Fitting a nanobody to a putative bacterial dehydratase

A surface that mixes oily side chains with charged ones poses a double problem: a binder must cover the first kind without stranding the second away from water or a polar partner. Here that surface belonged to a putative bacterial pterin-4-alpha-carbinolamine dehydratase, and the binder was a 125-residue nanobody. All structures and binding effects described here were predicted by computation, not measured at the bench.

Target sequence: MPAISKLPDADVTRELATLDGWIREGDKITREYKFADFVTAFSFMAGAALAAEKMDHHPEWFNVYNKVRVHLTTHDAGGISAFDFQLARTMDTQARRLLG

Starting nanobody: AVQLQASGGGFVQPGGSLRLSCAASGFTSSPAAMGWFRQAPGKEREFVSAIYWTIDATYYADSVKGRFTISRDNSKNTVYLQMNSLRAEDTATYYCAASSTPSPRFSQPEKADYWGQGTQVTVSS

Numbering runs sequentially along each chain and follows no antibody scheme. In the nanobody's second binding loop, CDR2, Tyr52 and Ile55 began against the target helix bearing Ala82, Phe83 and Gln86, while Tyr59 lay on the target's N-terminal stretch. In CDR3, Ser103, Pro104, Arg105 and Lys111 gathered around target Asp56, a loop residue. Each candidate was made from the incumbent, the best design up to that point, and compared with it.

In this binder, P102Y+S107I was predicted to reduce binding sharply. Binder Pro102 had rested on target Met55, and binder Ser107 had only grazed target Pro2 and Ala3. The candidate could not be placed reliably on the target. Trading a compact proline for a large ring may have disturbed CDR3, though the two substitutions were not separated.

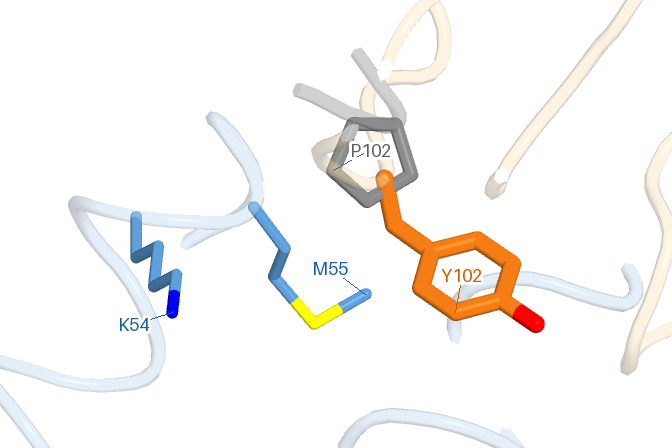
P102Y near target Lys54 and Met55, with the old side chain gray, the new one orange and target residues blue. The close-ups each come from a single predicted structure, whose polar contacts are dashed; the description keeps to bonds found in a majority of the models.

All told, the Y59F+R105E variant was expected to bind far more weakly, and it yielded no trustworthy complex. Binder Arg105 had formed salt bridges with target Asp56 and Asp76, so a glutamate there plausibly met repulsion. Removing the hydroxyl from binder Tyr59, which had lain against target Ala3 and Ile4, may also have contributed.

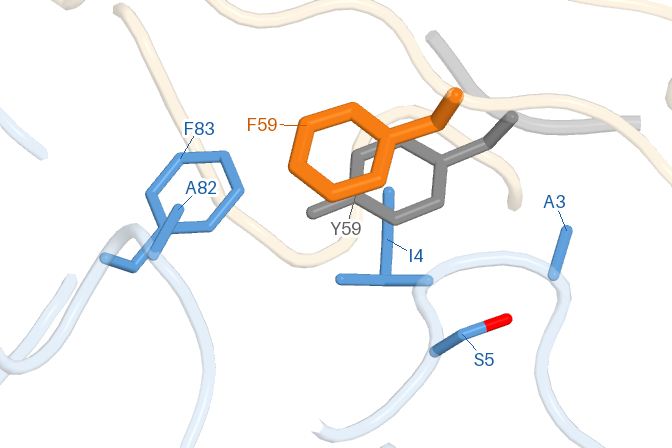
Y59F beside target Ala3, Ile4 and Phe83.

S103M+P104F was a large predicted loss for binding. Binder Ser103 had hydrogen-bonded to target Asp56, and binder Pro104 had nestled among target Asp56, His57 and Phe83. No dependable arrangement emerged afterward. Methionine lacks serine's hydroxyl and both replacements were bulkier, so a missing bond, crowding or both could have been responsible.

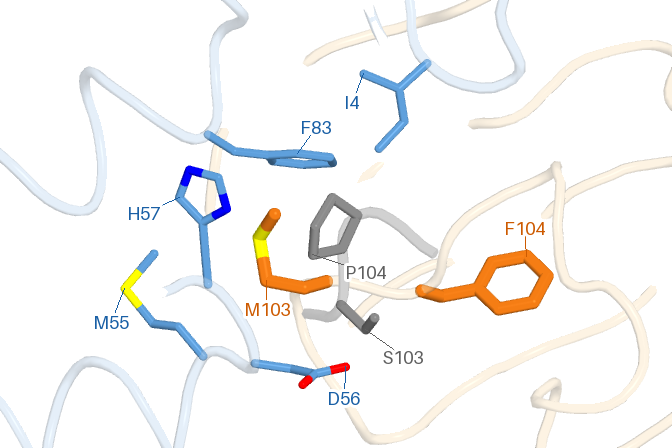
S103M+P104F among target Asp56, His57 and Phe83.

For A32S+S107F, the computed result was a steep loss of binding relative to the incumbent. Binder Ala32, in CDR1, had made no lasting contact, and binder Ser107 had merely brushed the target's N-terminal stretch. The candidate's placement was uncertain, and those sparse earlier contacts did not explain the loss.

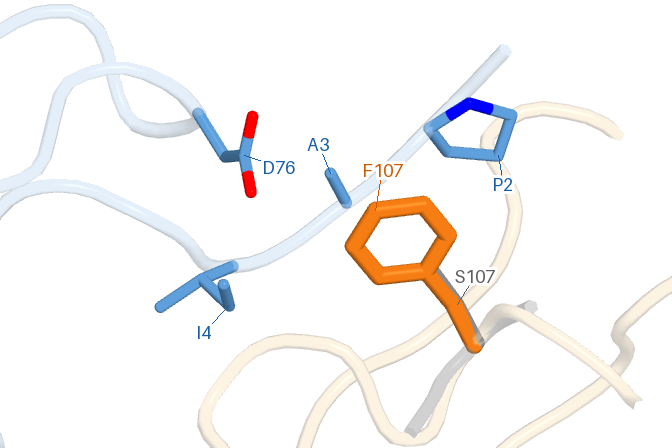
S107F near target Pro2, Ala3, Ile4 and Asp76.

In this binder, Y52L+P104I boosted predicted binding. Binder Leu52 kept the tyrosine's contact with target Phe83. Binder Ile104 retained the proline's neighbours, reached target Ile4 and made a backbone-to-backbone hydrogen bond with target Met55. Proline has no backbone NH to donate, so replacing it can open up main-chain bonding as well as change packing. That was an attractive explanation, although Leu52 may have shared the credit. The candidate became the incumbent.

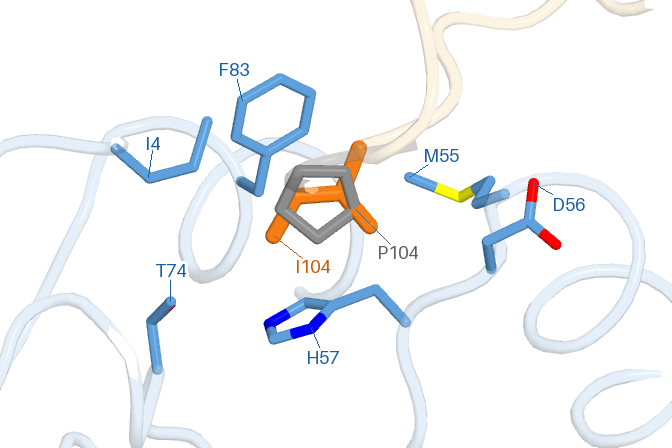
P104I among target Ile4, Met55, Asp56, His57 and Phe83.

All told, the A33M+T54E variant was modelled as binding more strongly. Binder Met33 reached target Phe83, where alanine had made no steady contact. Binder Thr54 had scarcely met target Gln86, but glutamate hydrogen-bonded to it and formed a salt bridge with target Arg89. Each longer side chain thus appeared to find a chemically matching partner, one nonpolar and one charged. Both were carried forward.

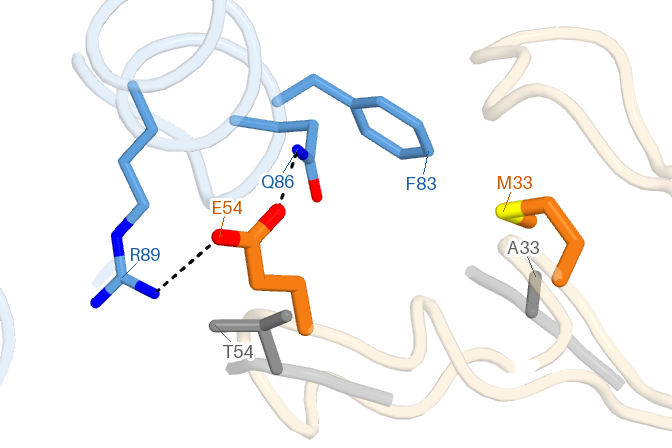
A33M+T54E with target Phe83, Gln86 and Arg89.

Y59P+S107Y was a loss for predicted binding. Binder Tyr59 had by then been lying against target Ile4 and Phe83, and proline held neither. Binder Met33 also lost target Phe83. Although binder Tyr107 added target Met1 to its position's contact with target Pro2, this apparently did not make up for thinner packing elsewhere.

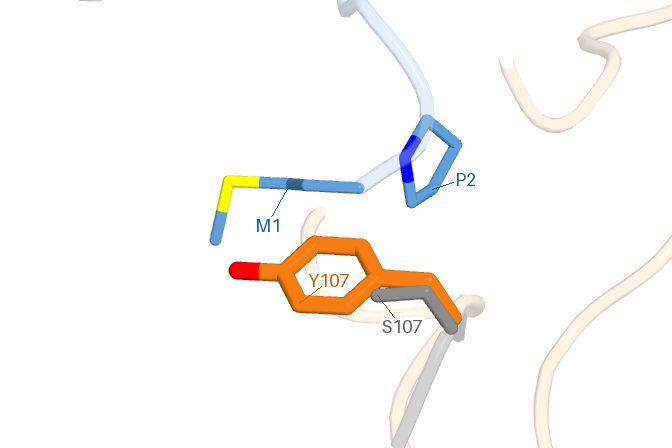
S107Y beside target Met1 and Pro2.

For I55R+Y59W, computed binding came out level with the incumbent, which stayed. Binder Arg55 gained a salt bridge to target Glu15 but gave up isoleucine's contact with target Phe85. It also put positive charge near target Arg89, whose bridge to binder Glu54 disappeared. Binder Trp59 kept the tyrosine's partners and added target Pro2. Gains and costs seemed to cancel.

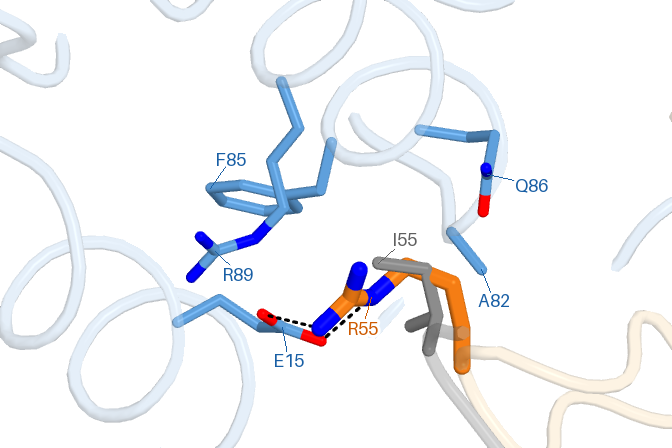
I55R among target Glu15, Ala82, Phe85, Gln86 and Arg89.

In this binder, Y59I+P102E greatly reduced predicted binding. Binder Ile59 held target Phe83 but not Ile4. Binder Glu102 hydrogen-bonded to target Gln86 while abandoning proline's contact with target Met55, and CDR2 lost some of its packing on the helix. A carboxylate may have been ill suited beside methionine, but this pair alone could not assign the blame.

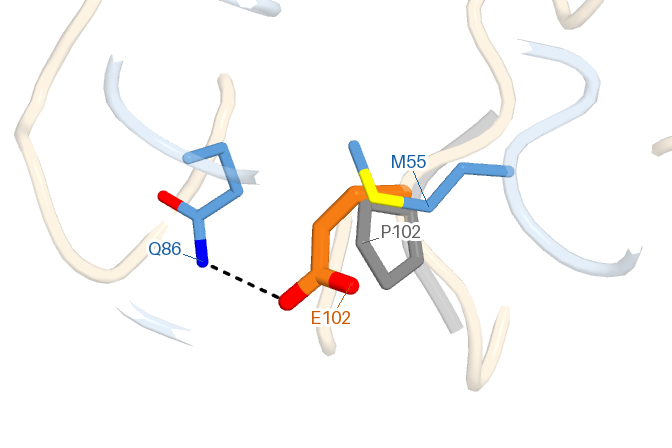
P102E near target Met55 and Gln86.

All told, the P102F+I104W variant was predicted to bind much more weakly. Binder Pro102 had fitted against target Met55 and Gln86, and binder Ile104 against target Ile4, Asp56, His57 and Phe83. No convincing complex was obtained, perhaps because the large aromatic rings needed more room than these positions offered.

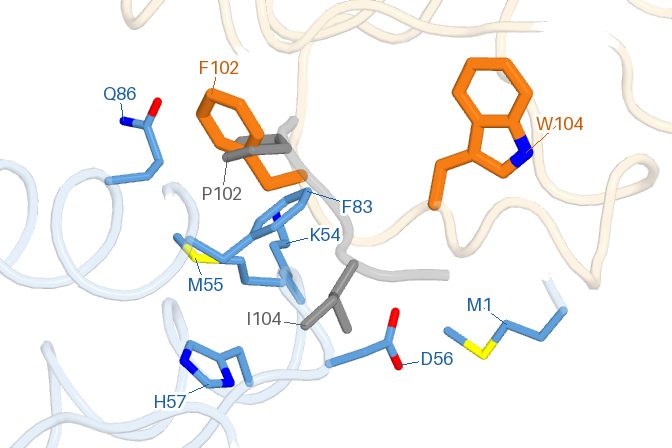
P102F+I104W laid onto the earlier design's pose, near target Met55, Asp56, His57, Phe83 and Gln86.

P102F+S103I was a heavy loss for computed binding, with no reliable docking arrangement. Binder Ile103 could not supply the hydroxyl that serine had offered target Asp56, and phenylalanine again replaced the proline beside target Met55. Suspicion of a large ring at binder position 102 grew, though it had always arrived with another substitution.

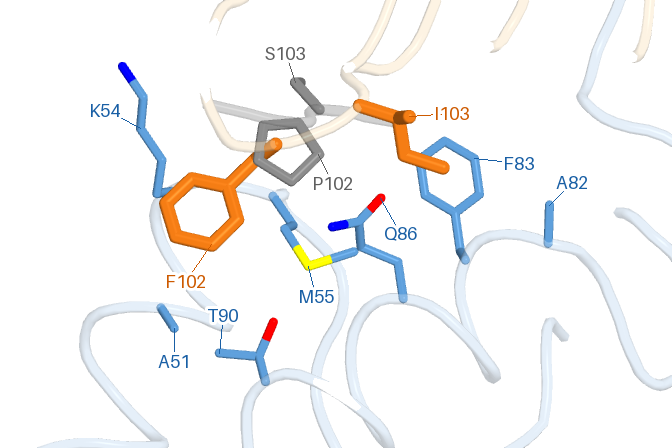
P102F+S103I near target Lys54, Met55, Phe83 and Gln86.

For E54T+P102Q, the predicted result was a large drop in binding from the incumbent. Binder Thr54 still hydrogen-bonded to target Gln86 but, being neutral, lost the salt bridge to target Arg89. Binder Gln102 kept target Gln86 and lost target Met55. Either missing interaction could have mattered, and new contacts from binder Phe106 did not rescue the candidate.

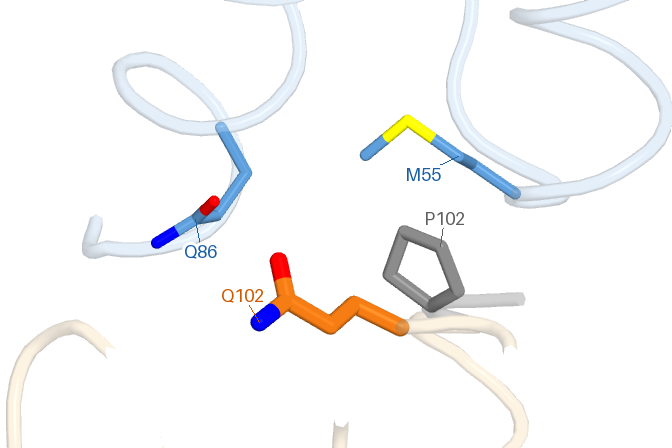
P102Q beside target Met55 and Gln86.

In this binder, A32G+I55M was predicted to boost binding. Binder Met55 preserved isoleucine's contacts with target Ala82, Phe85, Gln86 and Arg89 and extended to target Glu15. Long, flexible and uncharged, it seemed to offer arginine's reach without the repulsion. Binder Gly32 made no steady contact, though an effect on loop shape remained possible. Both substitutions entered the incumbent.

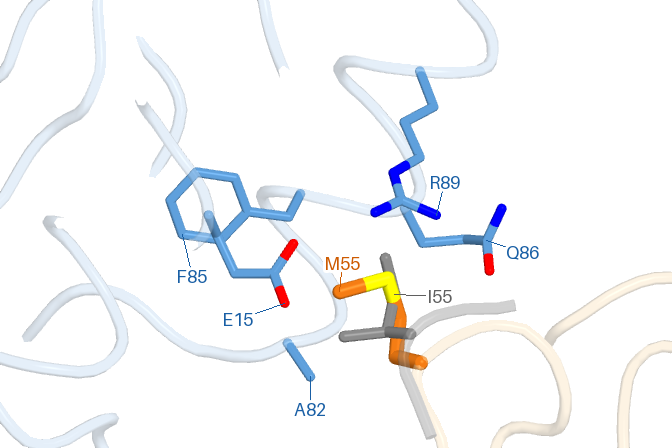
I55M among target Glu15, Ala82, Phe85, Gln86 and Arg89.

All told, the L52Y+I104P variant was expected to bind far more weakly. It restored two starting residues. Binder Tyr52 touched the same helix residues as leucine, but binder Pro104 lost target Ile4 and the backbone bond to target Met55. Binder Glu54 lost its bridge to target Arg89, while binder Arg105 regained one to target Asp56. The reversal supported the value of the leucine and isoleucine together without separating them.

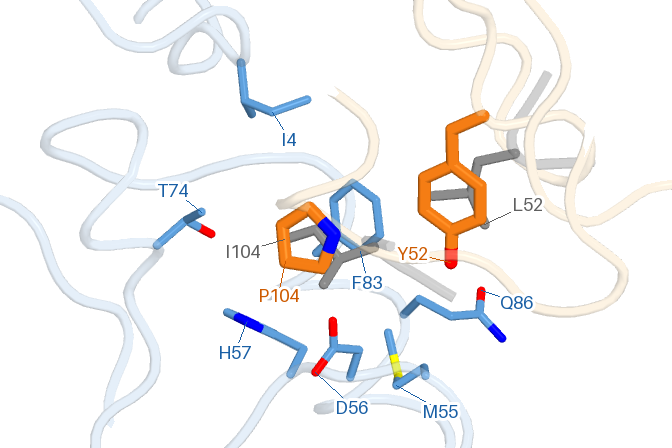
L52Y+I104P with target Ile4, Met55, Asp56, His57, Phe83 and Gln86.

S29K+M55S was a major predicted loss for binding. Binder position 29 had no stable contact before or after. At binder position 55, serine only skimmed target Glu15 and Ala82, where methionine had also covered target Phe85, Gln86 and Arg89. Losing that broad packing was the likelier cause.

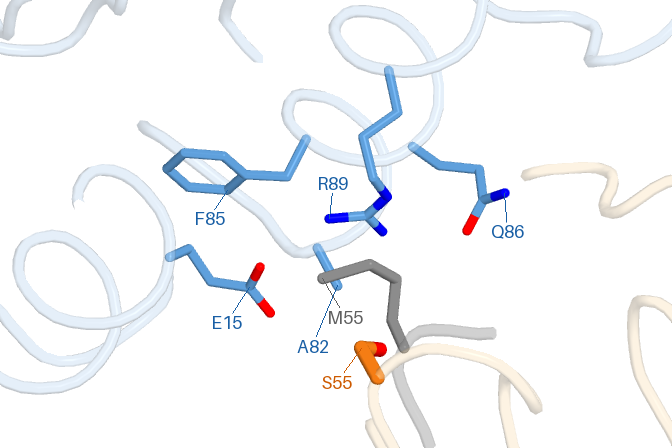
M55S near target Glu15, Ala82, Phe85, Gln86 and Arg89.

For P102V+S107W, the modelled result was parity with the incumbent, which was retained. Binder Val102 kept target Met55 and Gln86 and added Phe83, while binder Trp107 touched target Met1 as well as Pro2. Binder Met55 slipped off target Arg89. A small nonpolar residue thus seemed an acceptable stand-in for proline, but the added contacts brought no clear benefit.

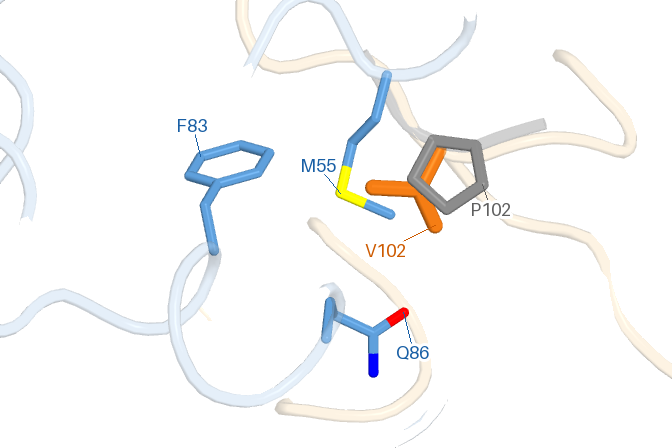
P102V among target Met55, Phe83 and Gln86.

In this binder, Y59N+S103F reduced computed binding severely. Binder Asn59 found a hydrogen bond to the backbone of target Pro2 but left target Phe83. Binder Phe103 lay against target Asp56 without serine's hydrogen bond. Covering a carboxylate with a nonpolar ring tends to be costly, and that may have compounded the lost aromatic packing.

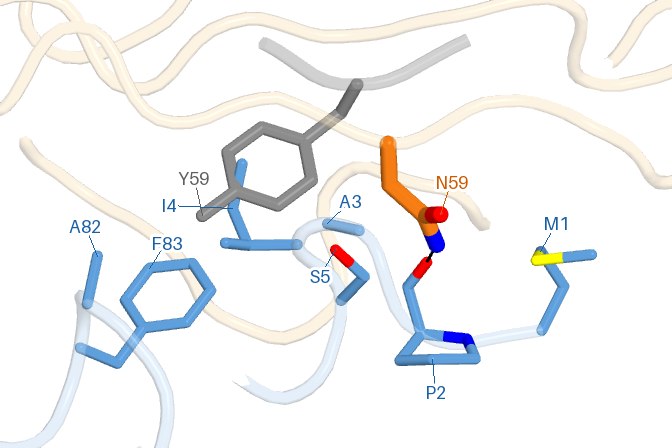
Y59N near target Pro2, Ile4, Ser5 and Phe83.

All told, the M33Y+L52Y variant was predicted to bind much less strongly. Binder Tyr33 failed to keep methionine's contact with target Phe83, and binder Tyr52 held target Gln86 while losing Ala82 and Phe83. Binder Phe106 picked up target Phe83, yet the paired tyrosines apparently fitted this helix less well than the aliphatic residues had.

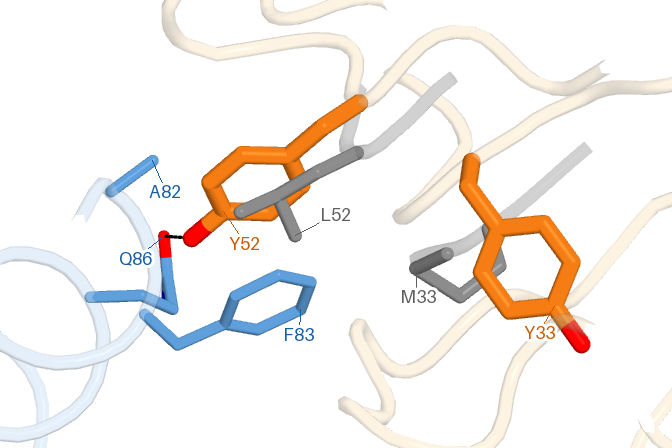
M33Y+L52Y beside target Ala82, Phe83 and Gln86.

Y59I+Q108L was a gain for predicted binding. Binder Ile59 kept target Ile4 and Phe83 and added Pro2, and binder Leu108 reached target Met1, where glutamine had had no regular partner. Both were kept, and broader nonpolar cover of the N-terminal stretch probably helped. Y59I had fared badly alongside P102E, which now pointed toward the glutamate, although the surrounding design had also changed.

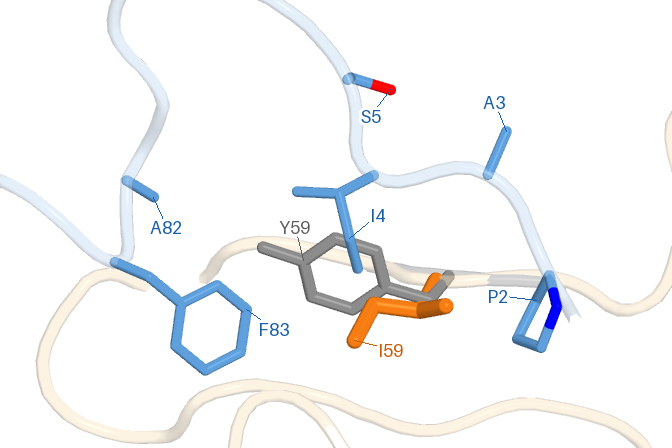
Y59I among target Pro2, Ile4 and Phe83.

That candidate was the best overall, with a confidently modelled interface and far better predicted binding than the start. It carried A32G+A33M+Y52L+T54E+I55M+Y59I+P104I+Q108L.

Final nanobody: AVQLQASGGGFVQPGGSLRLSCAASGFTSSPGMMGWFRQAPGKEREFVSAILWEMDATIYADSVKGRFTISRDNSKNTVYLQMNSLRAEDTATYYCAASSTPSIRFSLPEKADYWGQGTQVTVSS

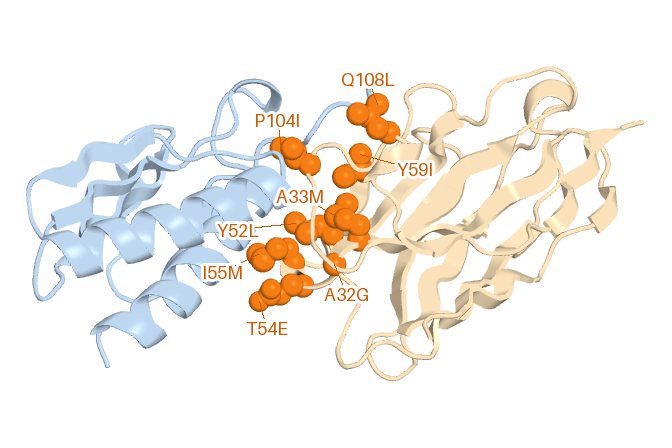
The whole final complex, with the target pale blue, the binder pale orange and side chains that differ from the start as orange spheres.

Because substitutions came in pairs, the preferences at single positions remained inferences. The predictions favored aliphatic side chains around target Phe83, supplied by binder Met33, Leu52, Ile59 and Ile104, the last also bonding through its backbone to target Met55. They favored a long, neutral residue at binder position 55 to span the helical surface, and nonpolar cover for the target's N-terminal stretch from binder Phe47, Ile59 and Leu108. Around this packing, the preferred design gave polar groups partners: binder Glu54 for target Gln86 and Arg89, and binder Ser103 and Lys111 for target Asp56.

Within the binder, the predictions favored keeping position 102 compact and nonpolar, as proline or valine. They weighed against aromatic or polar replacements there, bulky nonpolar residues at 103, proline or large rings at 104, and negative charge at 105. They likewise disfavored designs with tyrosines at both 33 and 52, serine at 55, or a residue at 59 that let go of target Phe83.